Student: The target is a thioredoxin domain-containing protein from Pseudomonadota.

Target sequence: MATLKTPITTSDHVRGQESAPITFVEYGDYECPHCALAHPTVDRVQLHFGRRMRFVFRHFPLTEIHPHAGIAAESAEFAGAMGPFWDMHDALFANQSSLSLPTIFVIAEQLGLSEIALRDALETGQYRNKVRSDFMGGLRSGVNGTPTFFINGVRHDGGYDYASLVAGIQMRLAADTSA

Starting minibinder: MTPRAAAIEKLAPKGVVEVEELPRKNTPEGYPERYRIRVADGRTYLAFVFDDDGELQVLPILLS

Structure prediction before any mutation:
Amino acid sequence: MATLKTPITTSDHVRGQESAPITFVEYGDYECPHCALAHPTVDRVQLHFGRRMRFVFRHFPLTEIHPHAGIAAESAEFAGAMGPFWDMHDALFANQSSLSLPTIFVIAEQLGLSEIALRDALETGQYRNKVRSDFMGGLRSGVNGTPTFFINGVRHDGGYDYASLVAGIQMRLAADTSA
Amino acid sequence: MTPRAAAIEKLAPKGVVEVEELPRKNTPEGYPERYRIRVADGRTYLAFVFDDDGELQVLPILLS
């Protein structure tokens, strides 16, 4: 049974109620087709659980096979530092089929972010260590592909379709309240 | 056991045919060793090999 080795910190991107009894973590890659397919499912799951769940996205870019995964992850971190992490996150998945540096700059400008500042951050690697920290923490936690989900620190080994994720989360909610 | 041997052993049930160690050039310090491994049915895997608490671990990812 794989368990999350890297606790949630203030450097993580969290969506939903901070005090939620369920912490739902995804390790993902913006150029992974499976992650893009899971993206709307995660949104549905979060709507279903509402205040009972908080969602955390961590980077696991497979740069050996996805040429833009690394710069996409760094661009999301750039957006997060300026405010709109989740808007950039959503836009990167929505534009996965045409993901490229020019497309990323267009997205950034549409979100009110400076292309020049983003270019500088990518060239200097300003956010590269955060992305690498997520990747290495994922390896240590037993991430075995993308997407990989953890529910309250336990790796979800079922499917990532809506029914499978809801069932996995409900099982952890029941287990935690019975303790 | 070496990282290369660990990667081969992990994928051995699939019939390892070819192993390529990917260069560490332009990878950060402490990044895992990586091997591209082709197996008998023609599939190719990217195998990450890293140390976890003194135990060598192998993460294979199917490429296609």

Tutor: All structures here are computed, so every effect on binding is a prediction rather than a measurement.

Student: Is the first trial, P3->A + F48->Q in the binder, favourable or unfavourable for binding?

Tutor: Unfavourable, in the prediction. Binder P3 has no lasting target contact, while F48, on the fourth strand, rests against target L62, E64 and F135. The variant cannot be placed reliably. Losing the ring is the likelier cause, though the mutations are not separated.

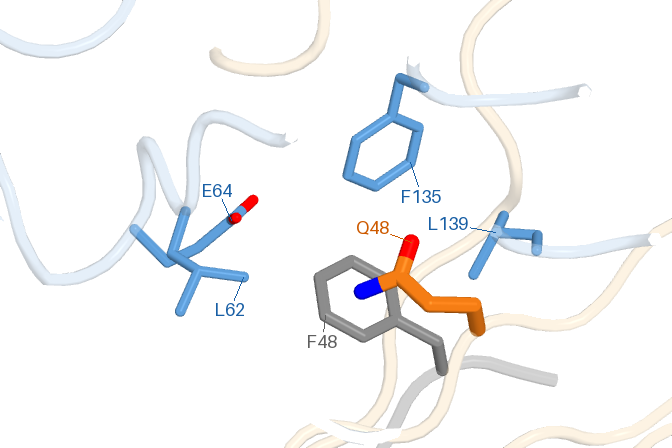
F48->Q near target L62, E64, F135 and L139, with the old side chain gray, the new one orange and target residues blue. Dashes in these pictures mark polar contacts in a single prediction; only those that persist from model to model count as bonds in the text.

Student: After N26->D + L59->Q, does the binder attach better?

Tutor: Yes, it is predicted to, and this becomes the running best. Binder position 26 makes no steady contact either way. On the fifth strand, Q59 keeps leucine's contacts with target L139 and V143, and its amide hydrogen-bonds to the V143 backbone. Binder D52 also gains a salt bridge to target R140. Both bonds may help, but neither mutation earns sole credit.

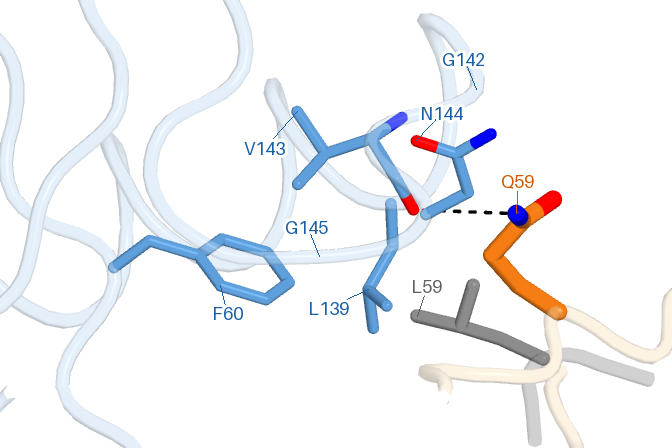
L59->Q beside target L139, G142, V143 and N144.

Student: Is F48->R + F50->A tolerated without loss of affinity?

Tutor: No, predicted affinity falls sharply, and no dependable binding arrangement emerges. Binder F48 lies against target E64, F135 and L139, and its strand neighbour F50 against target M136, L139 and R140. Replacing these rings with a charge and a methyl group probably leaves the target helix's hydrophobic face poorly covered.

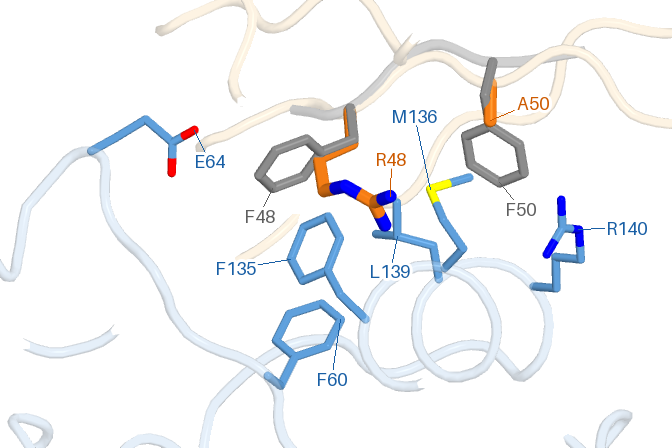
F48->R + F50->A laid onto the earlier pose, near target E64, F135, M136, L139 and R140.

Student: Is I61->Y favourable or unfavourable?

Tutor: Unfavourable, as modelled. Binder I61, on the fifth strand, touches target F60, L62 and N144. Tyrosine gives up L62 but reaches target L139, V143 and G145, hydrogen-bonding to the V143 backbone. These richer contacts do not explain the decline.

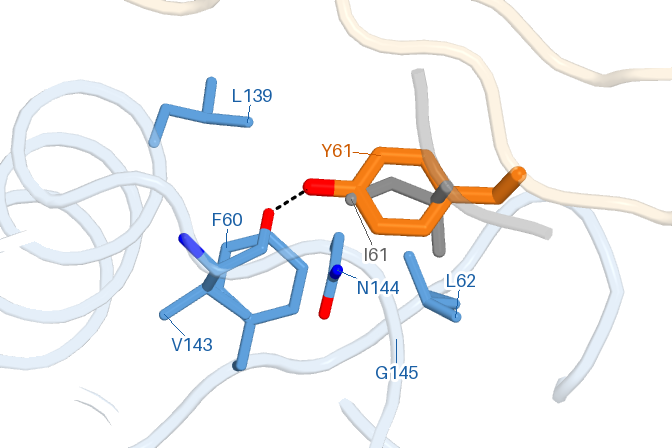
I61->Y among target F60, L62, V143 and N144.

Student: Does Y31->E make the binder attach better?

Tutor: No, predicted binding is about as before, so the mutation is not kept. On the binder's third strand, ring contact with target F135 gives way to a salt bridge with target R132, perhaps an even trade.

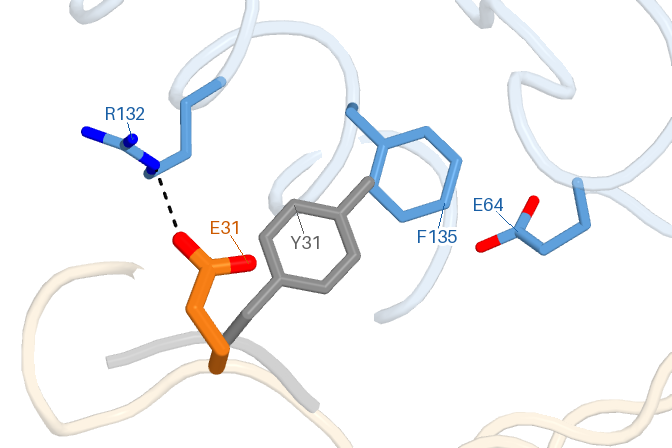
Y31->E near target E64, R132 and F135.

Student: Is R34->Y tolerated?

Tutor: Yes, with computed affinity essentially unchanged, though the running best keeps arginine. Binder R34, on the third strand, forms a salt bridge with target E64. Tyrosine still leans on E64 without the charge pairing, and other contacts come and go, suggesting this bridge is dispensable.

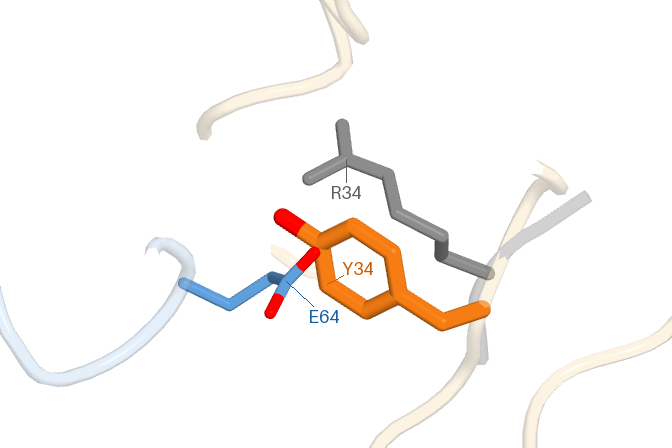
R34->Y beside target E64.

Student: Is E29->K + Q59->L favourable or unfavourable?

Tutor: The prediction is unfavourable. Binder loop residue E29 only grazes target N129 and R132, and lysine finds no regular partner. Leucine at 59 cannot hydrogen-bond to the target V143 backbone, and binder D52 loses its bridge to target R140. This mirrors the second trial, pointing to glutamine without isolating it.

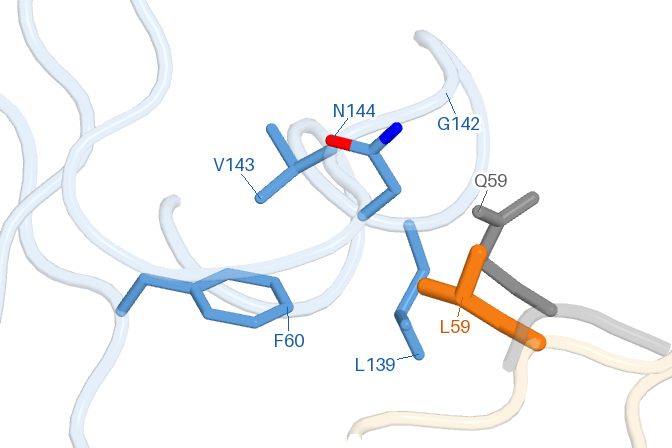
Q59->L beside target L139, G142, V143 and N144.

Student: Does the binder attach better after Q59->H?

Tutor: No, it is expected to attach far less well, with no trustworthy pose. Glutamine fits against target L139, G142 and V143. Histidine is also polar, but its stiffer ring may not reproduce that fit or the backbone hydrogen bond.

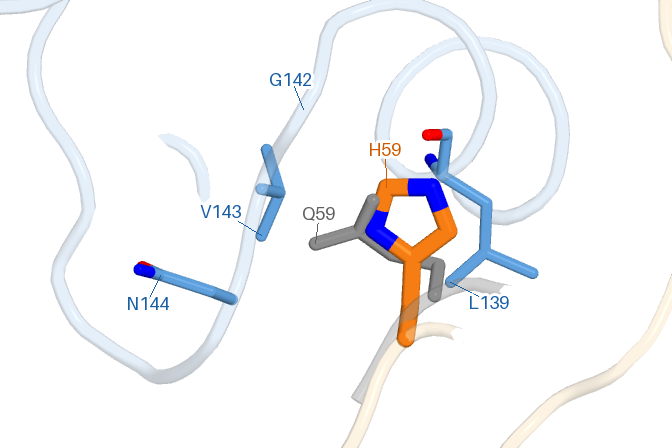
Q59->H near target L139, G142, V143 and N144.

Student: Is F48->E tolerated without loss of affinity?

Tutor: No, modelled affinity is lost. A ring touching target E64, F135 and L139 becomes a negative charge close to E64. The binder shifts, and its Y31, P32 and R34 lose contacts while new ones form with target R132 and T63. Repulsion and lost hydrophobic packing probably both contribute.

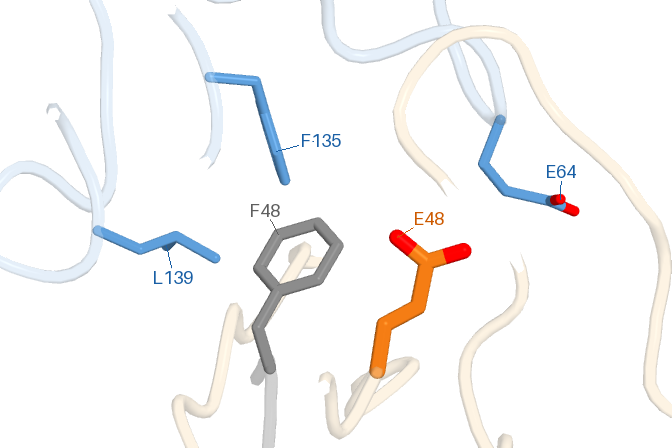
F48->E near target E64, F135 and L139.

Student: Is F50->I favourable or unfavourable?

Tutor: Unfavourable, by prediction. Phenylalanine spans target M136, L139 and R140, whereas isoleucine reaches only L139. Being hydrophobic seems insufficient here without the ring's size and shape.

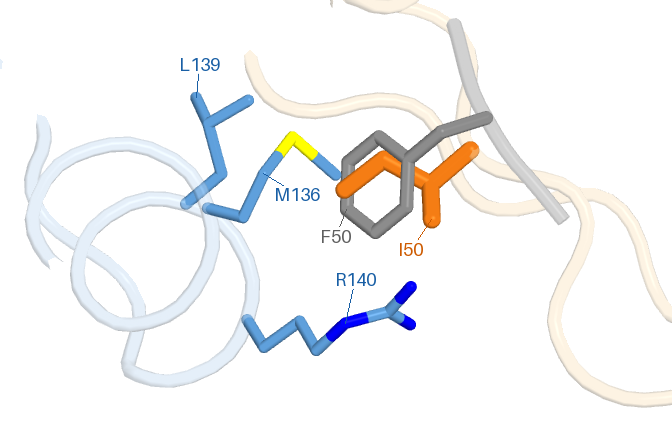
F50->I beside target M136, L139 and R140.

Student: After E33->D, does the binder attach better?

Tutor: Yes, computed binding improves, and D33 joins the running best. Neither acid at this third-strand position steadily touches the target. Nearby, binder Y31 gains contact with target R132, and binder P32 with target F135 and L139, so the shorter side chain may act indirectly by letting its neighbours settle.

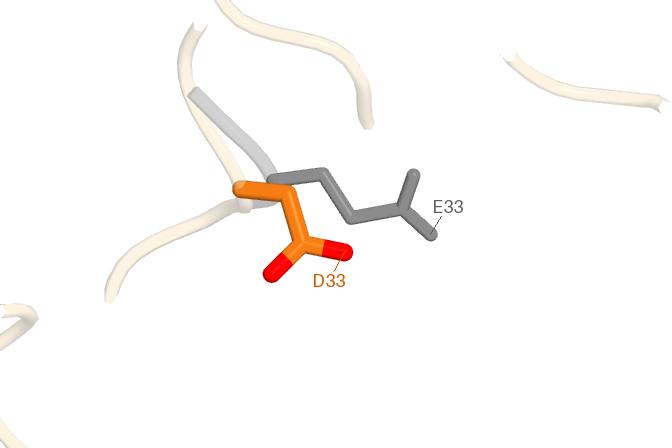
E33->D, with no target residue close enough to draw.

Student: Is Y31->I tolerated?

Tutor: No, expected affinity drops. Binder Y31 now touches target R132 and F135. Isoleucine keeps only F135, and binder P32 loses its own F135 contact. Glutamate engages R132 and is neutral in the earlier trial, so reaching that arginine may matter more than having a ring.

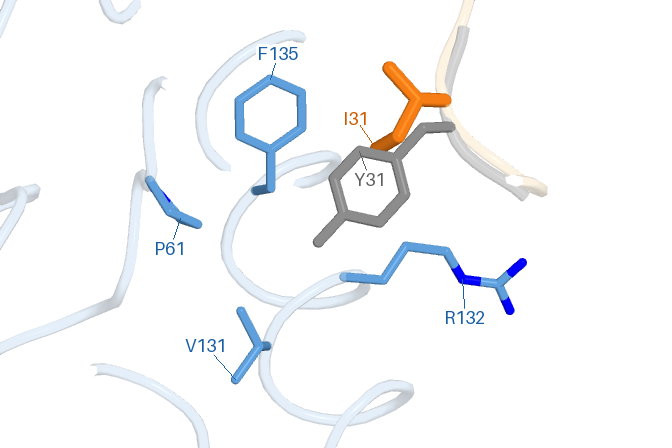
Y31->I near target R132 and F135.

Student: Is E29->Q + F48->H favourable or unfavourable?

Tutor: It is computed to be unfavourable. Binder position 29 loses only a faint contact with target R132. H48 retains target F135 and L139 but not L62 or E64, and binder P32 parts from target F135 and L139. New contacts from binder K25 and T27 apparently fail to compensate. The smaller, more polar ring is the likelier cause, though it is not tested alone.

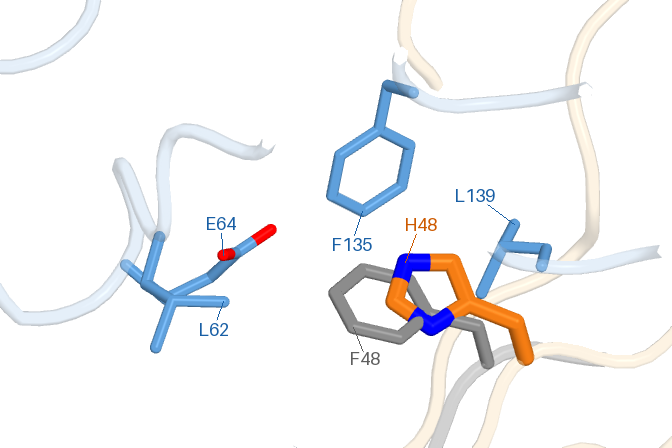
F48->H among target L62, E64, F135 and L139.

Student: Does I61->Y make the current running best attach better?

Tutor: No, it is again predicted to attach less well. Tyrosine now hydrogen-bonds to target T146, but binder Q59 loses packing against target V143, and binder L62 loses a backbone hydrogen bond to target N144. Both trials suggest that tyrosine's bulk suits these target loops poorly, despite its new bonds.

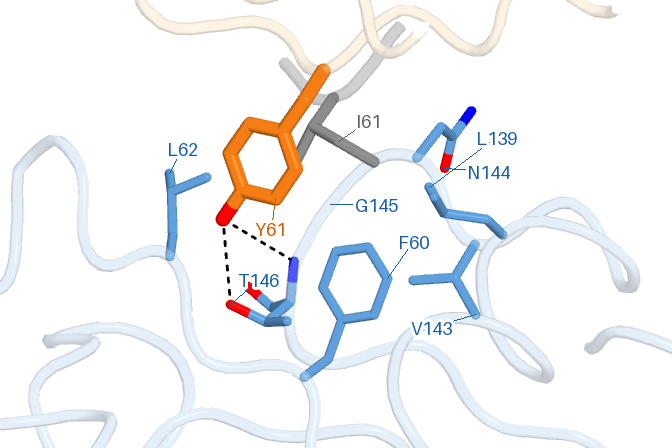
I61->Y among target F60, L62, N144, G145 and T146.

Student: Is P32->I tolerated without loss of affinity?

Tutor: Yes, and predicted affinity even improves greatly, making this the running best. Both residues, on the third strand, touch target F135, M136 and L139, so those partners alone do not explain it. Isoleucine may fill this hydrophobic surface better or relax proline's backbone constraint. Binder K25 gains a salt bridge to target E64, and binder D26 a backbone hydrogen bond to target R132, while binder Y31 loses its contacts.

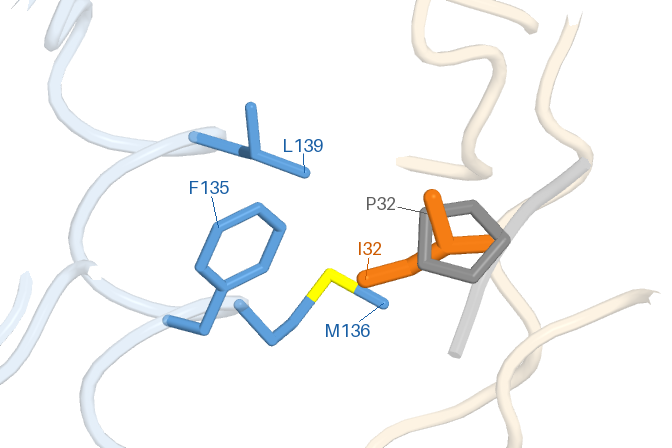
P32->I beside target F135, M136 and L139.

Student: Is D26->T + F50->L favourable or unfavourable?

Tutor: Unfavourable, as predicted for the pair together. Binder T26 keeps the backbone bond to target R132, and binder L50 still touches target M136, L139 and R140. However, binder D51 loses its backbone bond to R140, and binder D52 loses its packing there and its salt bridge to target K5. Leucine may support this edge less well than phenylalanine, but threonine could contribute.

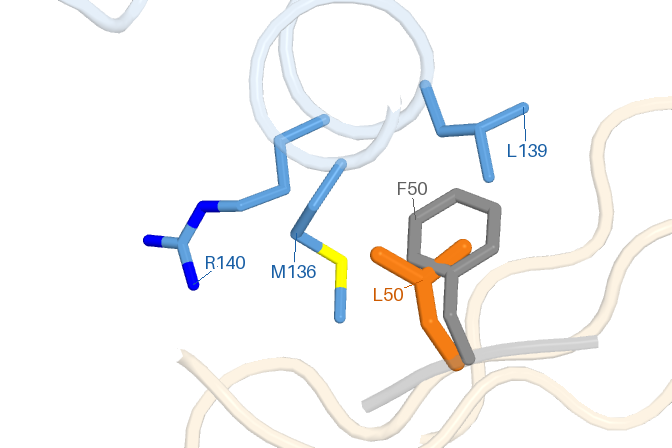
F50->L beside target M136, L139 and R140.

Student: Which design is best overall?

Tutor: The one carrying N26->D + P32->I + E33->D + L59->Q. It is predicted to bind far better than the start, with a confidently modelled interface.

Final sequence: MTPRAAAIEKLAPKGVVEVEELPRKDTPEGYIDRYRIRVADGRTYLAFVFDDDGELQVQPILLS

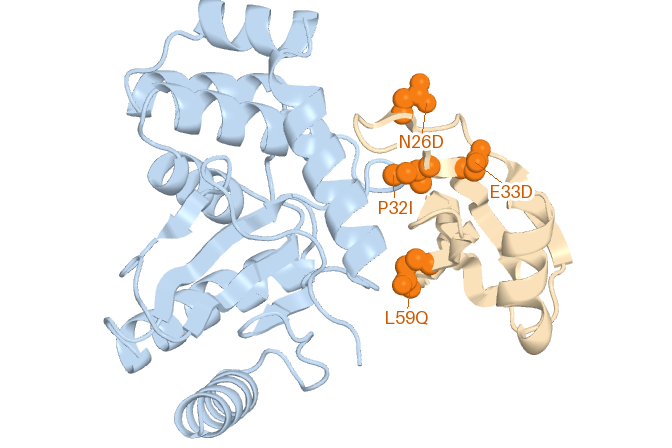
The final complex, with the target pale blue, the binder pale orange and side chains that differ from the start as orange spheres.

Student: What does this target want from a binder?

Tutor: The predictions favour hydrophobic cover over target F135, M136 and L139, supplied by isoleucine at binder position 32 and phenylalanines at 48 and 50. Beside the target's 142–145 loop, they prefer binder Q59 and I61, although glutamine's hydrogen bond to target V143 is not evident in the final complex.

Around that core, they favour complementary charges: binder K25 and the replaceable R34 face target E64, and binder D52 faces target K5 and R140. Aspartate at binder 33 appears to help indirectly.

They disfavour charged or polar replacements at binder 48, smaller side chains at 50, histidine at 59, tyrosine at 61 and isoleucine at 31, even where new contacts appear.